Designing a minibinder against inosine monophosphate dehydrogenase

The target is a gammaproteobacterial protein annotated as inosine monophosphate dehydrogenase, and the chain used here may be a single domain of it. The site is a patch of strands bordered by a helix and by loops, two of them rich in acidic residues.

Target sequence: MRSLKIADHLVTNPITISFNATIGEAARTIIKNKVSGVIVIDEENIVRGMLSELDCLKSMLAEVYNEGEVGKAPVTAEMTSPVTSNGPDEDIISVAQNMLDQKQRRRPVIIEEGHLLGQITCRQLLSAIMAFGSK

The starting binder, 92 residues long: SKLEKAFRKFLKKFKRELKKHMAERRGLGDTSTYETEADKAFIRAMLKEFGAILKEEAEAQGATGDIVLEAKQLHLQMKNQAFVLVYEAKNQ

Backbone model:
Amino acid sequence: MRSLKIADHLVTNPITISFNATIGEAARTIIKNKVSGVIVIDEENIVRGMLSELDCLKSMLAEVYNEGEVGKAPVTAEMTSPVTSNGPDEDIISVAQNMLDQKQRRRPVIIEEGHLLGQITCRQLLSAIMAFGSK
Amino acid sequence: SKLEKAFRKFLKKFKRELKKHMAERRGLGDTSTYETEADKAFIRAMLKEFGAILKEEAEAQGATGDIVLEAKQLHLQMKNQAFVLVYEAKNQ
């Protein structure tokens, strides 16, 4: 049986950073975990935004040019918020189309109250769609 | 790292305690598919215990900035895992 639900194709255990963290802490987390971005969550596991390695680079590079203290900006100042997210029971085909329309490479997958369940990426969507043509 | 080993060990403990918690909840007639206040209390208690373990281990390693950051990240990761595991337990 071939599943069309997000829940069967999501990445569980995405890399996250605290809402209260700094850009420097986010950058170190990105580098250590070899990821291109992190999901920003609060103390209640609620998604507050997303922060990419490019967002971090932009912020830190600006401080280099201004001779400021690099990496001290809060993640909340640089993150993408609000962030488009999806639920686990949503259809992967329609989500894939919407991600293309909004030029998003990844989205948080959340459950009721906004708690982070995982993430869906273009890579997971590609993998799921390719499986439609196999046994 | 020693912090990552503590994480993996505690995750195994969390899963054992979750099974007991869920058995108790089902015995009380809990059919919720989302976390309840009882589930949140269970998660909070487990995260407090893990936080103490991480603090002790980070102090044993000298509590450098890098060690403290790793401990914070692992605590946050356990929080996310806890909510995911409760969700999965309620929806299987």

All structures and effects described here are a model's predictions, plausible but untested by experiment.

The binder lays its third helix across the site, from target Glu25 and Arg28 on the helix to target Ile111 and Leu117 on the strands. A binder loop and Lys40 of the second helix approach target Glu112 and Glu113. Each candidate carries binder mutations made on the reference, the best design so far, which is initially the starting binder.

The first candidate combines p.Gly65Glu and p.Phe83Tyr and is predicted to stabilize the complex. Gly65 has no steady contact, whereas glutamate at this point on the third helix forms a salt bridge with target Arg28. Farther along, Tyr83 keeps the phenylalanine's packing against target Asn45 and His115 and also reaches Glu44. Either gain could be responsible, and both mutations enter the reference.

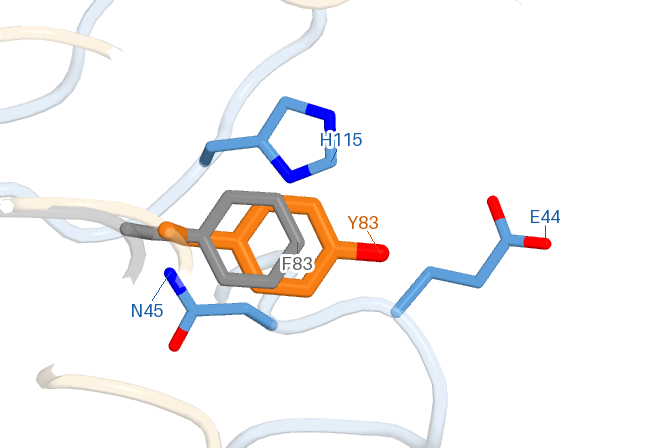
Binder p.Phe83Tyr, with the old side chain gray, the new one orange, and target Glu44, Asn45 and His115 blue. The close-ups each come from a single predicted structure, whose polar contacts are dashed; some don't hold up in repeat predictions, and the text doesn't count them.

Next come p.Tyr34Lys and p.Leu76Asn, which together are predicted to stabilize the complex. Loop position 34 loses its contact with target Glu112, and the more polar Asn76 keeps Ser18 and Ile41 on the target strands but gives up Thr16 and Ile17. These losses hardly explain an improvement. The benefit may be indirect, since binder Lys90 now pairs with target Glu112 and binder Glu35 no longer sits near the like charge of target Glu113. This candidate becomes the reference.

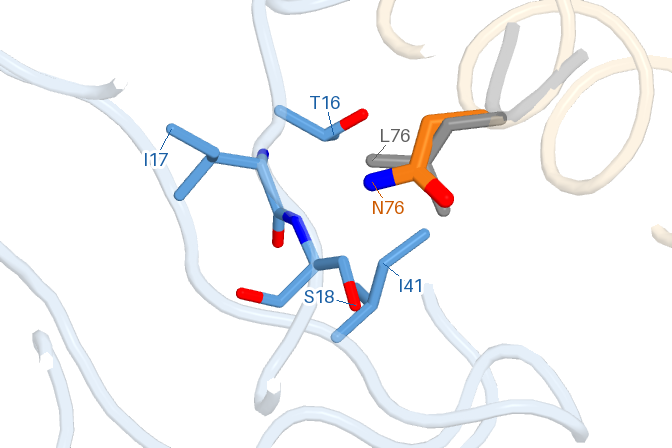
Binder p.Leu76Asn beside target Thr16, Ile17, Ser18 and Ile41.

With p.Lys34Arg and p.Tyr87His, predicted stability is essentially unchanged. Neither basic residue at 34 engages the target steadily. Tyr87 lies against target Ile111 and Leu117, while the smaller histidine reaches only Ile111, a loss that seems tolerable here. The reference stands.

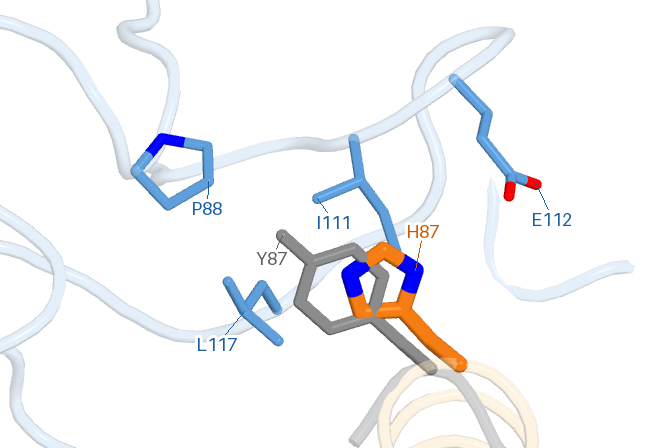
Binder p.Tyr87His near target Ile111 and Leu117.

Pairing p.Lys34Tyr with p.Tyr83Ser is predicted to destabilize the complex. Tyr34 only grazes target Glu112. Ser83 hydrogen-bonds to target Asn45, but probably cannot make up for a ring that covers Glu44, Asn45 and His115, although the two mutations are not separated here. Neither is kept.

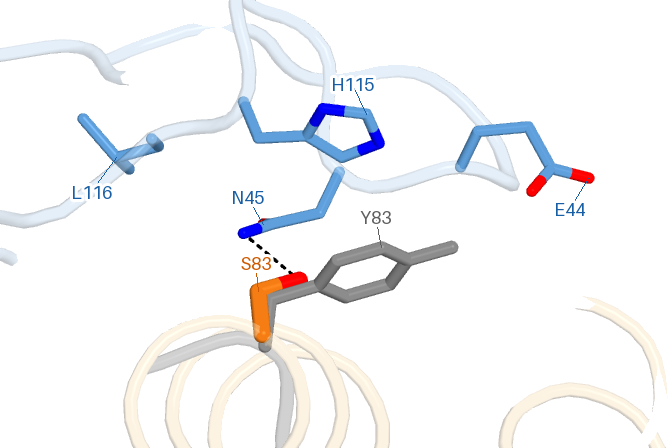
Binder p.Tyr83Ser with target Glu44, Asn45 and His115.

A candidate carrying p.Lys34Glu, p.His75Tyr and p.Gln81Ala leaves predicted stability about where it is. Positions 34 and 75 lack steady contacts before and after. Alanine removes the hydrogen bond from Gln81 to target Asn13, and binder Asn80 stops packing against target Leu116, so neither contact appears essential in this setting. The reference does not change.

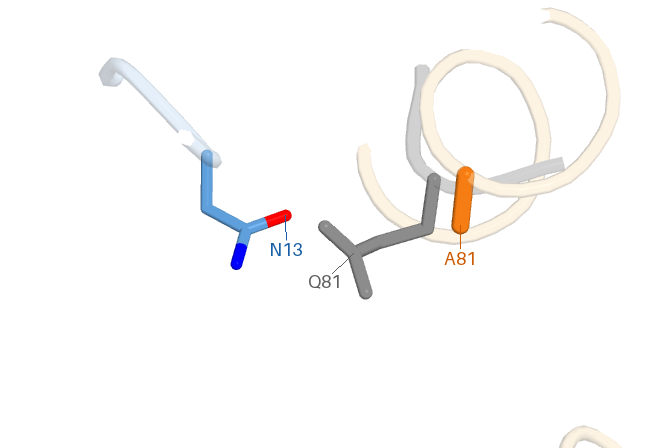
Binder p.Gln81Ala next to target Asn13.

The mutations p.Gln77His and p.Lys79Arg are predicted to destabilize the complex and are dropped. His77 turns a glancing contact with target Asn13 into a hydrogen bond, and Arg79 packs much as lysine does while moving its backbone hydrogen bond from target Asp42 to Glu43. The cost may lie elsewhere. Binder Lys34 replaces Lys90 as the partner of target Glu112, binder Glu35 again approaches target Glu113, and binder Asn80 loses its packing against target Leu116.

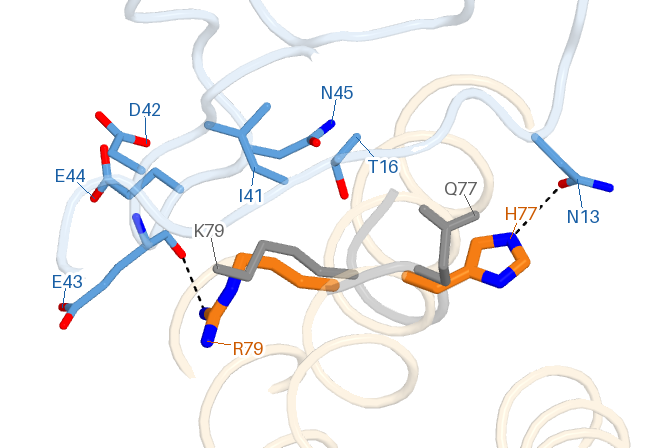
Binder p.Lys79Arg and p.Gln77His with target Asn13, Asp42, Glu43 and Asn45.

For p.Asn80Ile with p.Val84Met, the prediction is a destabilized complex. Met84 rests on target Leu117 as valine does. Ile80 touches target Pro14, Leu116 and Leu117, but its side chain cannot reproduce the asparagine's hydrogen bond to the Leu116 backbone. Leaving that polar group unpaired may be costly, as may the loss of the binder's Lys90 salt bridge. The reference is retained.

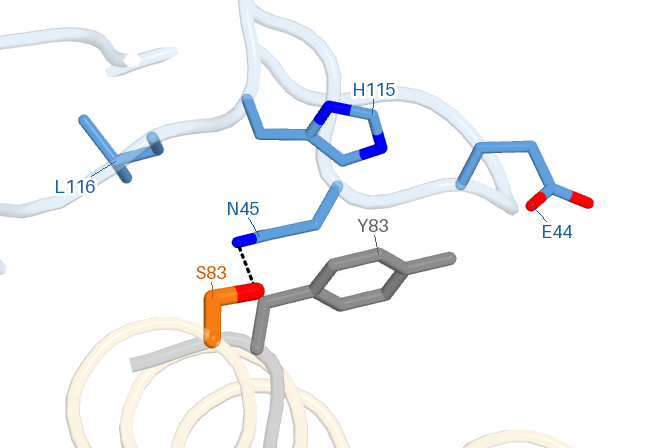
Binder p.Tyr83Ser among target Glu44, Asn45, His115 and Leu116.

That candidate is preceded in the series by p.Lys72Val with p.Tyr83Ser, which is predicted to destabilize the same reference complex severely and is not kept. No reliable pose emerges. Valine cannot form the salt bridge from Lys72 to target Glu25, and that loss presumably compounds the missing ring at 83.

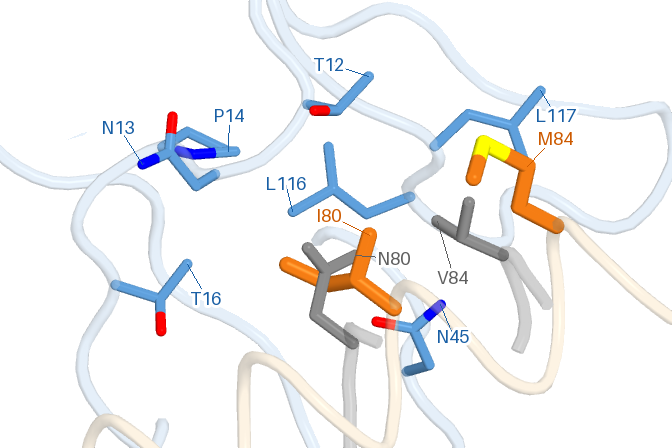
Binder p.Asn80Ile and p.Val84Met with target Pro14, Leu116 and Leu117.

Together, p.Glu35Ile, p.Asn76Leu and p.Asn80Gln are predicted to stabilize the complex greatly. Ile35 replaces an unengaged acid with a hydrophobic contact on target Ile111. Leu76 again spans target Thr16, Ile17, Ser18 and Ile41. Gln80, one methylene longer than asparagine, trades the hydrogen bond to target Leu116 for bonds to the backbones of Thr12 and Leu117, while still lying against Leu116. Binder Gln73 and Lys79 also gain backbone bonds, to target Thr16 and Glu43 respectively. The credit cannot be divided, and all three mutations pass into the reference.

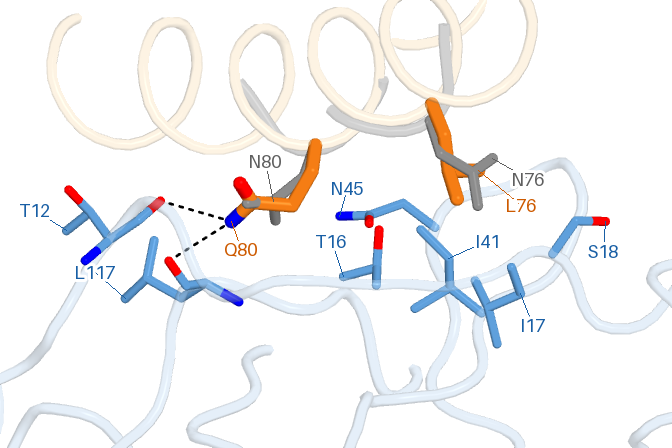
Binder p.Asn80Gln and p.Asn76Leu with target Thr12, Thr16, Ile41 and Leu117.

The combination of p.Leu76Ile, p.Gln80Leu and p.Tyr83Lys is predicted to destabilize the complex sharply, and is rejected. The binder cannot be placed with confidence, so only chemistry offers a guide: leucine lacks the amide that bonds to the target backbone, lysine lacks the ring at 83, and branching nearer the main chain may alter the fit at 76.

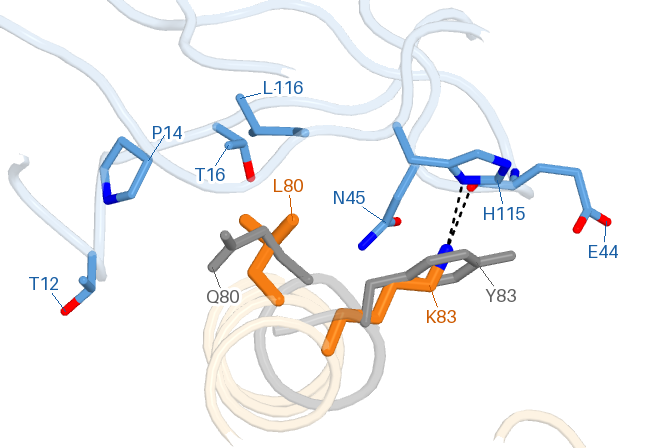
Binder p.Gln80Leu and p.Tyr83Lys with target Thr12, Glu44, Asn45 and His115.

With p.Leu69Ala, p.Gln73Asn and p.Leu76Tyr, a large destabilization is predicted. Ala69 gives up nearly all the leucine's packing against target Glu25 and Arg28, and the shorter Asn73 loses the backbone bond to target Thr16. Tyr76 hydrogen-bonds to target Ser18 but leaves Thr16 and Ile17 for Asp42 and Glu43. Binder Tyr83 also lets go of target Glu44, suggesting a less well seated helix. The reference stays.

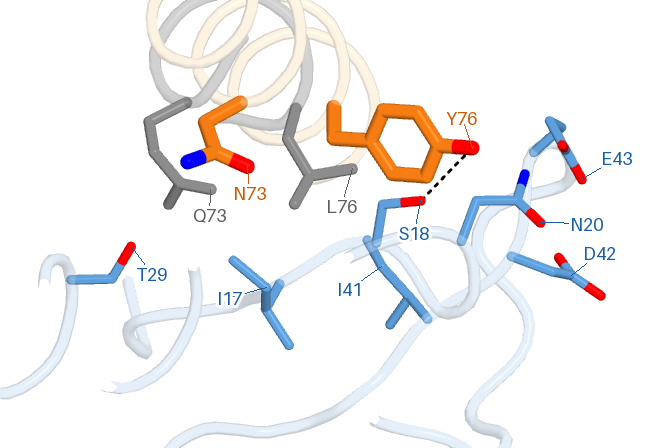
Binder p.Leu76Tyr and p.Gln73Asn with target Ile17, Ser18, Thr29 and Ile41.

Introducing p.Leu69Asp and p.Gln80Phe is predicted to destabilize the complex heavily, leaving no dependable pose. Aspartate would put a negative charge beside target Glu25, and phenylalanine would put a bulky ring where glutamine hydrogen-bonds to the target backbone. Neither is carried forward.

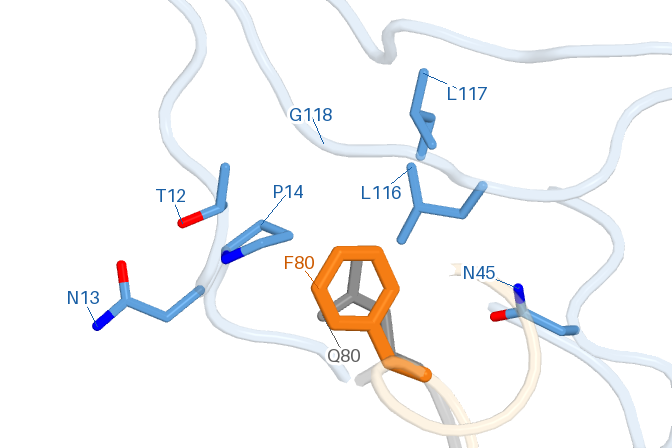
Binder p.Gln80Phe near target Thr12, Leu116 and Leu117.

The candidate with p.Leu76Trp and p.Tyr83Lys is predicted to destabilize the complex strongly and is set aside. Its binding geometry is uncertain. Tryptophan may be too large for the strand surface that leucine covers, and lysine removes the aromatic packing against target Asn45 and His115.

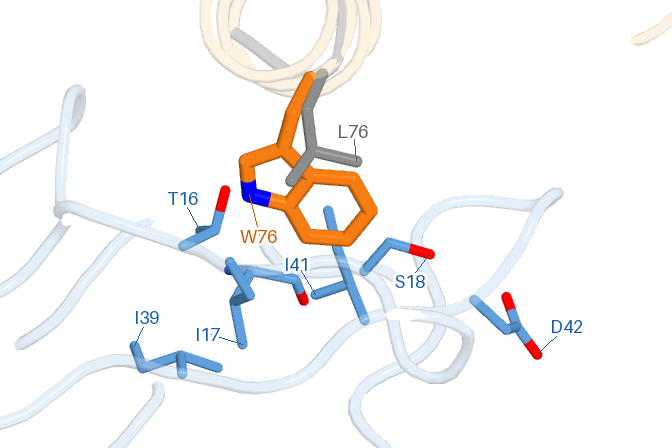
Binder p.Leu76Trp, laid onto the reference pose, with target Thr16, Ile17, Ser18 and Ile41.

Applying p.Leu76Asn and p.Gln80Asn is predicted to destabilize the complex. The asparagines do find hydrogen bonds, Asn76 to target Thr16 and Asn80 to target Asn45 and the Leu116 backbone. However, packing at 76 shrinks to target Ile41, and the bonds to target Thr12 and Leu117 disappear. Binder Ile35, though still present, loses target Ile111. Leu76, Gln80 or both therefore seem to contribute to the reference's advantage, and both remain.

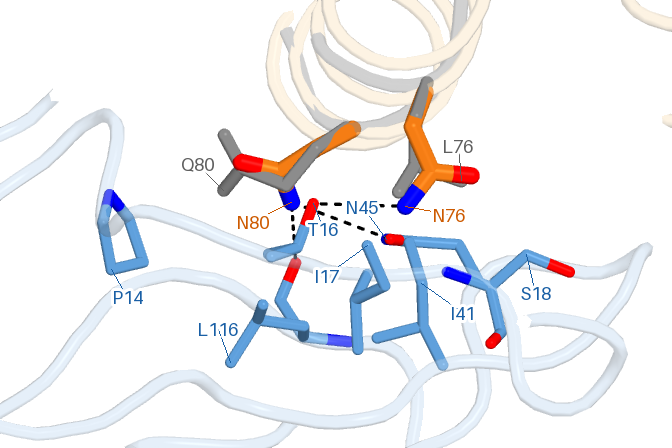
Binder p.Gln80Asn and p.Leu76Asn with target Thr16, Ile41, Asn45 and Leu116.

For p.Lys72Phe and p.Tyr87Gln, the predicted destabilization is large, and the reference holds. There is no trustworthy pose to inspect, but phenylalanine cannot pair with the charge of target Glu25, and glutamine offers target Ile111 and Leu117 less hydrophobic surface than tyrosine does.

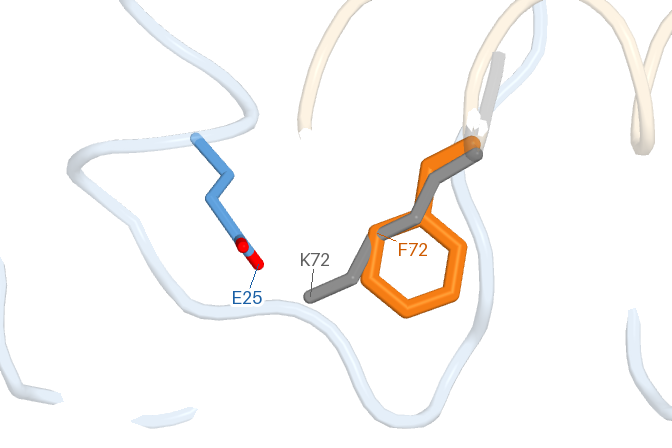
Binder p.Lys72Phe, laid onto the reference pose, beside target Glu25.

Combining p.Lys34Gln, p.Ile35Arg and p.Lys72Tyr is predicted to destabilize the complex severely, and none is kept. The model settles on no clear placement. Plausible causes are the lost salt bridge to target Glu25 and a disturbed binder loop, with a charge now facing target Ile111 and no lysine beside target Glu112.

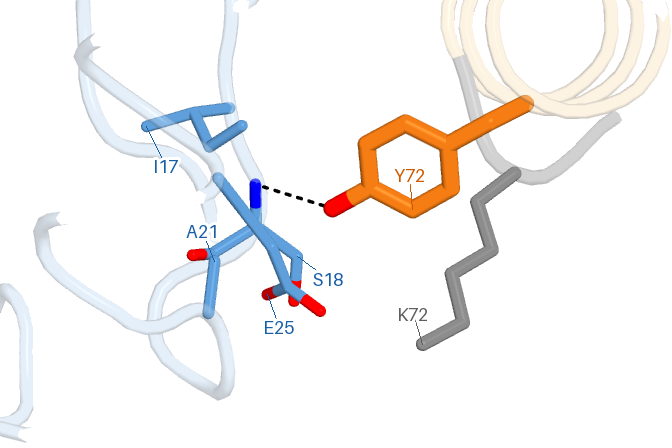
Binder p.Lys72Tyr with target Ile17, Ser18, Ala21 and Glu25.

The pair p.Lys40Trp and p.Gln80Asn is predicted to destabilize the complex greatly. Trp40 leans on target His115 but forfeits the salt bridge to target Glu113, and Asn80 bonds to the backbone of target Leu116 in place of Thr12 and Leu117. Binder Lys34 and Ile35 lose their contacts too, so Lys40 may help hold that loop against the target. The reference is unchanged.

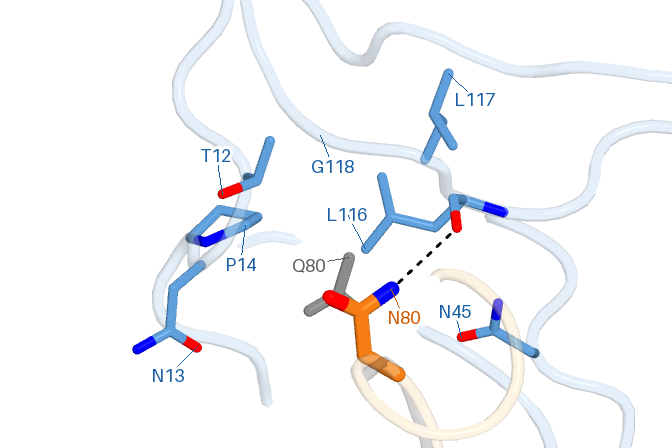
Binder p.Gln80Asn near target Thr12, Leu116 and Leu117.

The best design overall is the candidate made with p.Glu35Ile, p.Asn76Leu and p.Asn80Gln. It differs from the start by p.Tyr34Lys, p.Glu35Ile, p.Gly65Glu, p.Asn80Gln and p.Phe83Tyr, and is predicted to form a far more stable complex, with a confidently modelled interface.

Its sequence: SKLEKAFRKFLKKFKRELKKHMAERRGLGDTSTKITEADKAFIRAMLKEFGAILKEEAEAQGATEDIVLEAKQLHLQMKQQAYVLVYEAKNQ

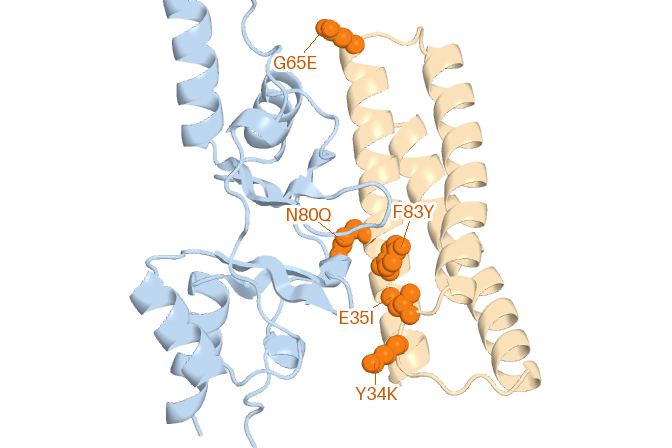
The whole final complex, with the target pale blue, the binder pale orange, and side chains that differ from the start as orange spheres.

Against this target, the predictions favor a binder helix with leucine at 76 over the strands, glutamine at 80 reaching the target backbone, and an aromatic residue at 83, tyrosine in the best design, against target Asn45 and His115. Complementary charges surround this core, with binder Glu65, Lys72 and Lys40 meeting target Arg28, Glu25 and Glu113 respectively. Binder Ile35, Leu69, Val84 and Tyr87 add packing, and Gln73 and Lys79 add hydrogen bonds to the target backbone. Positions 34, 75 and 81 appear more permissive.

The predictions disfavor hydrophobic residues at 72 or 80, large rings at 76, serine or lysine at 83, and probably an acid at 35 near target Glu113. Because the mutations always come in groups, each of these preferences is an inference from combinations.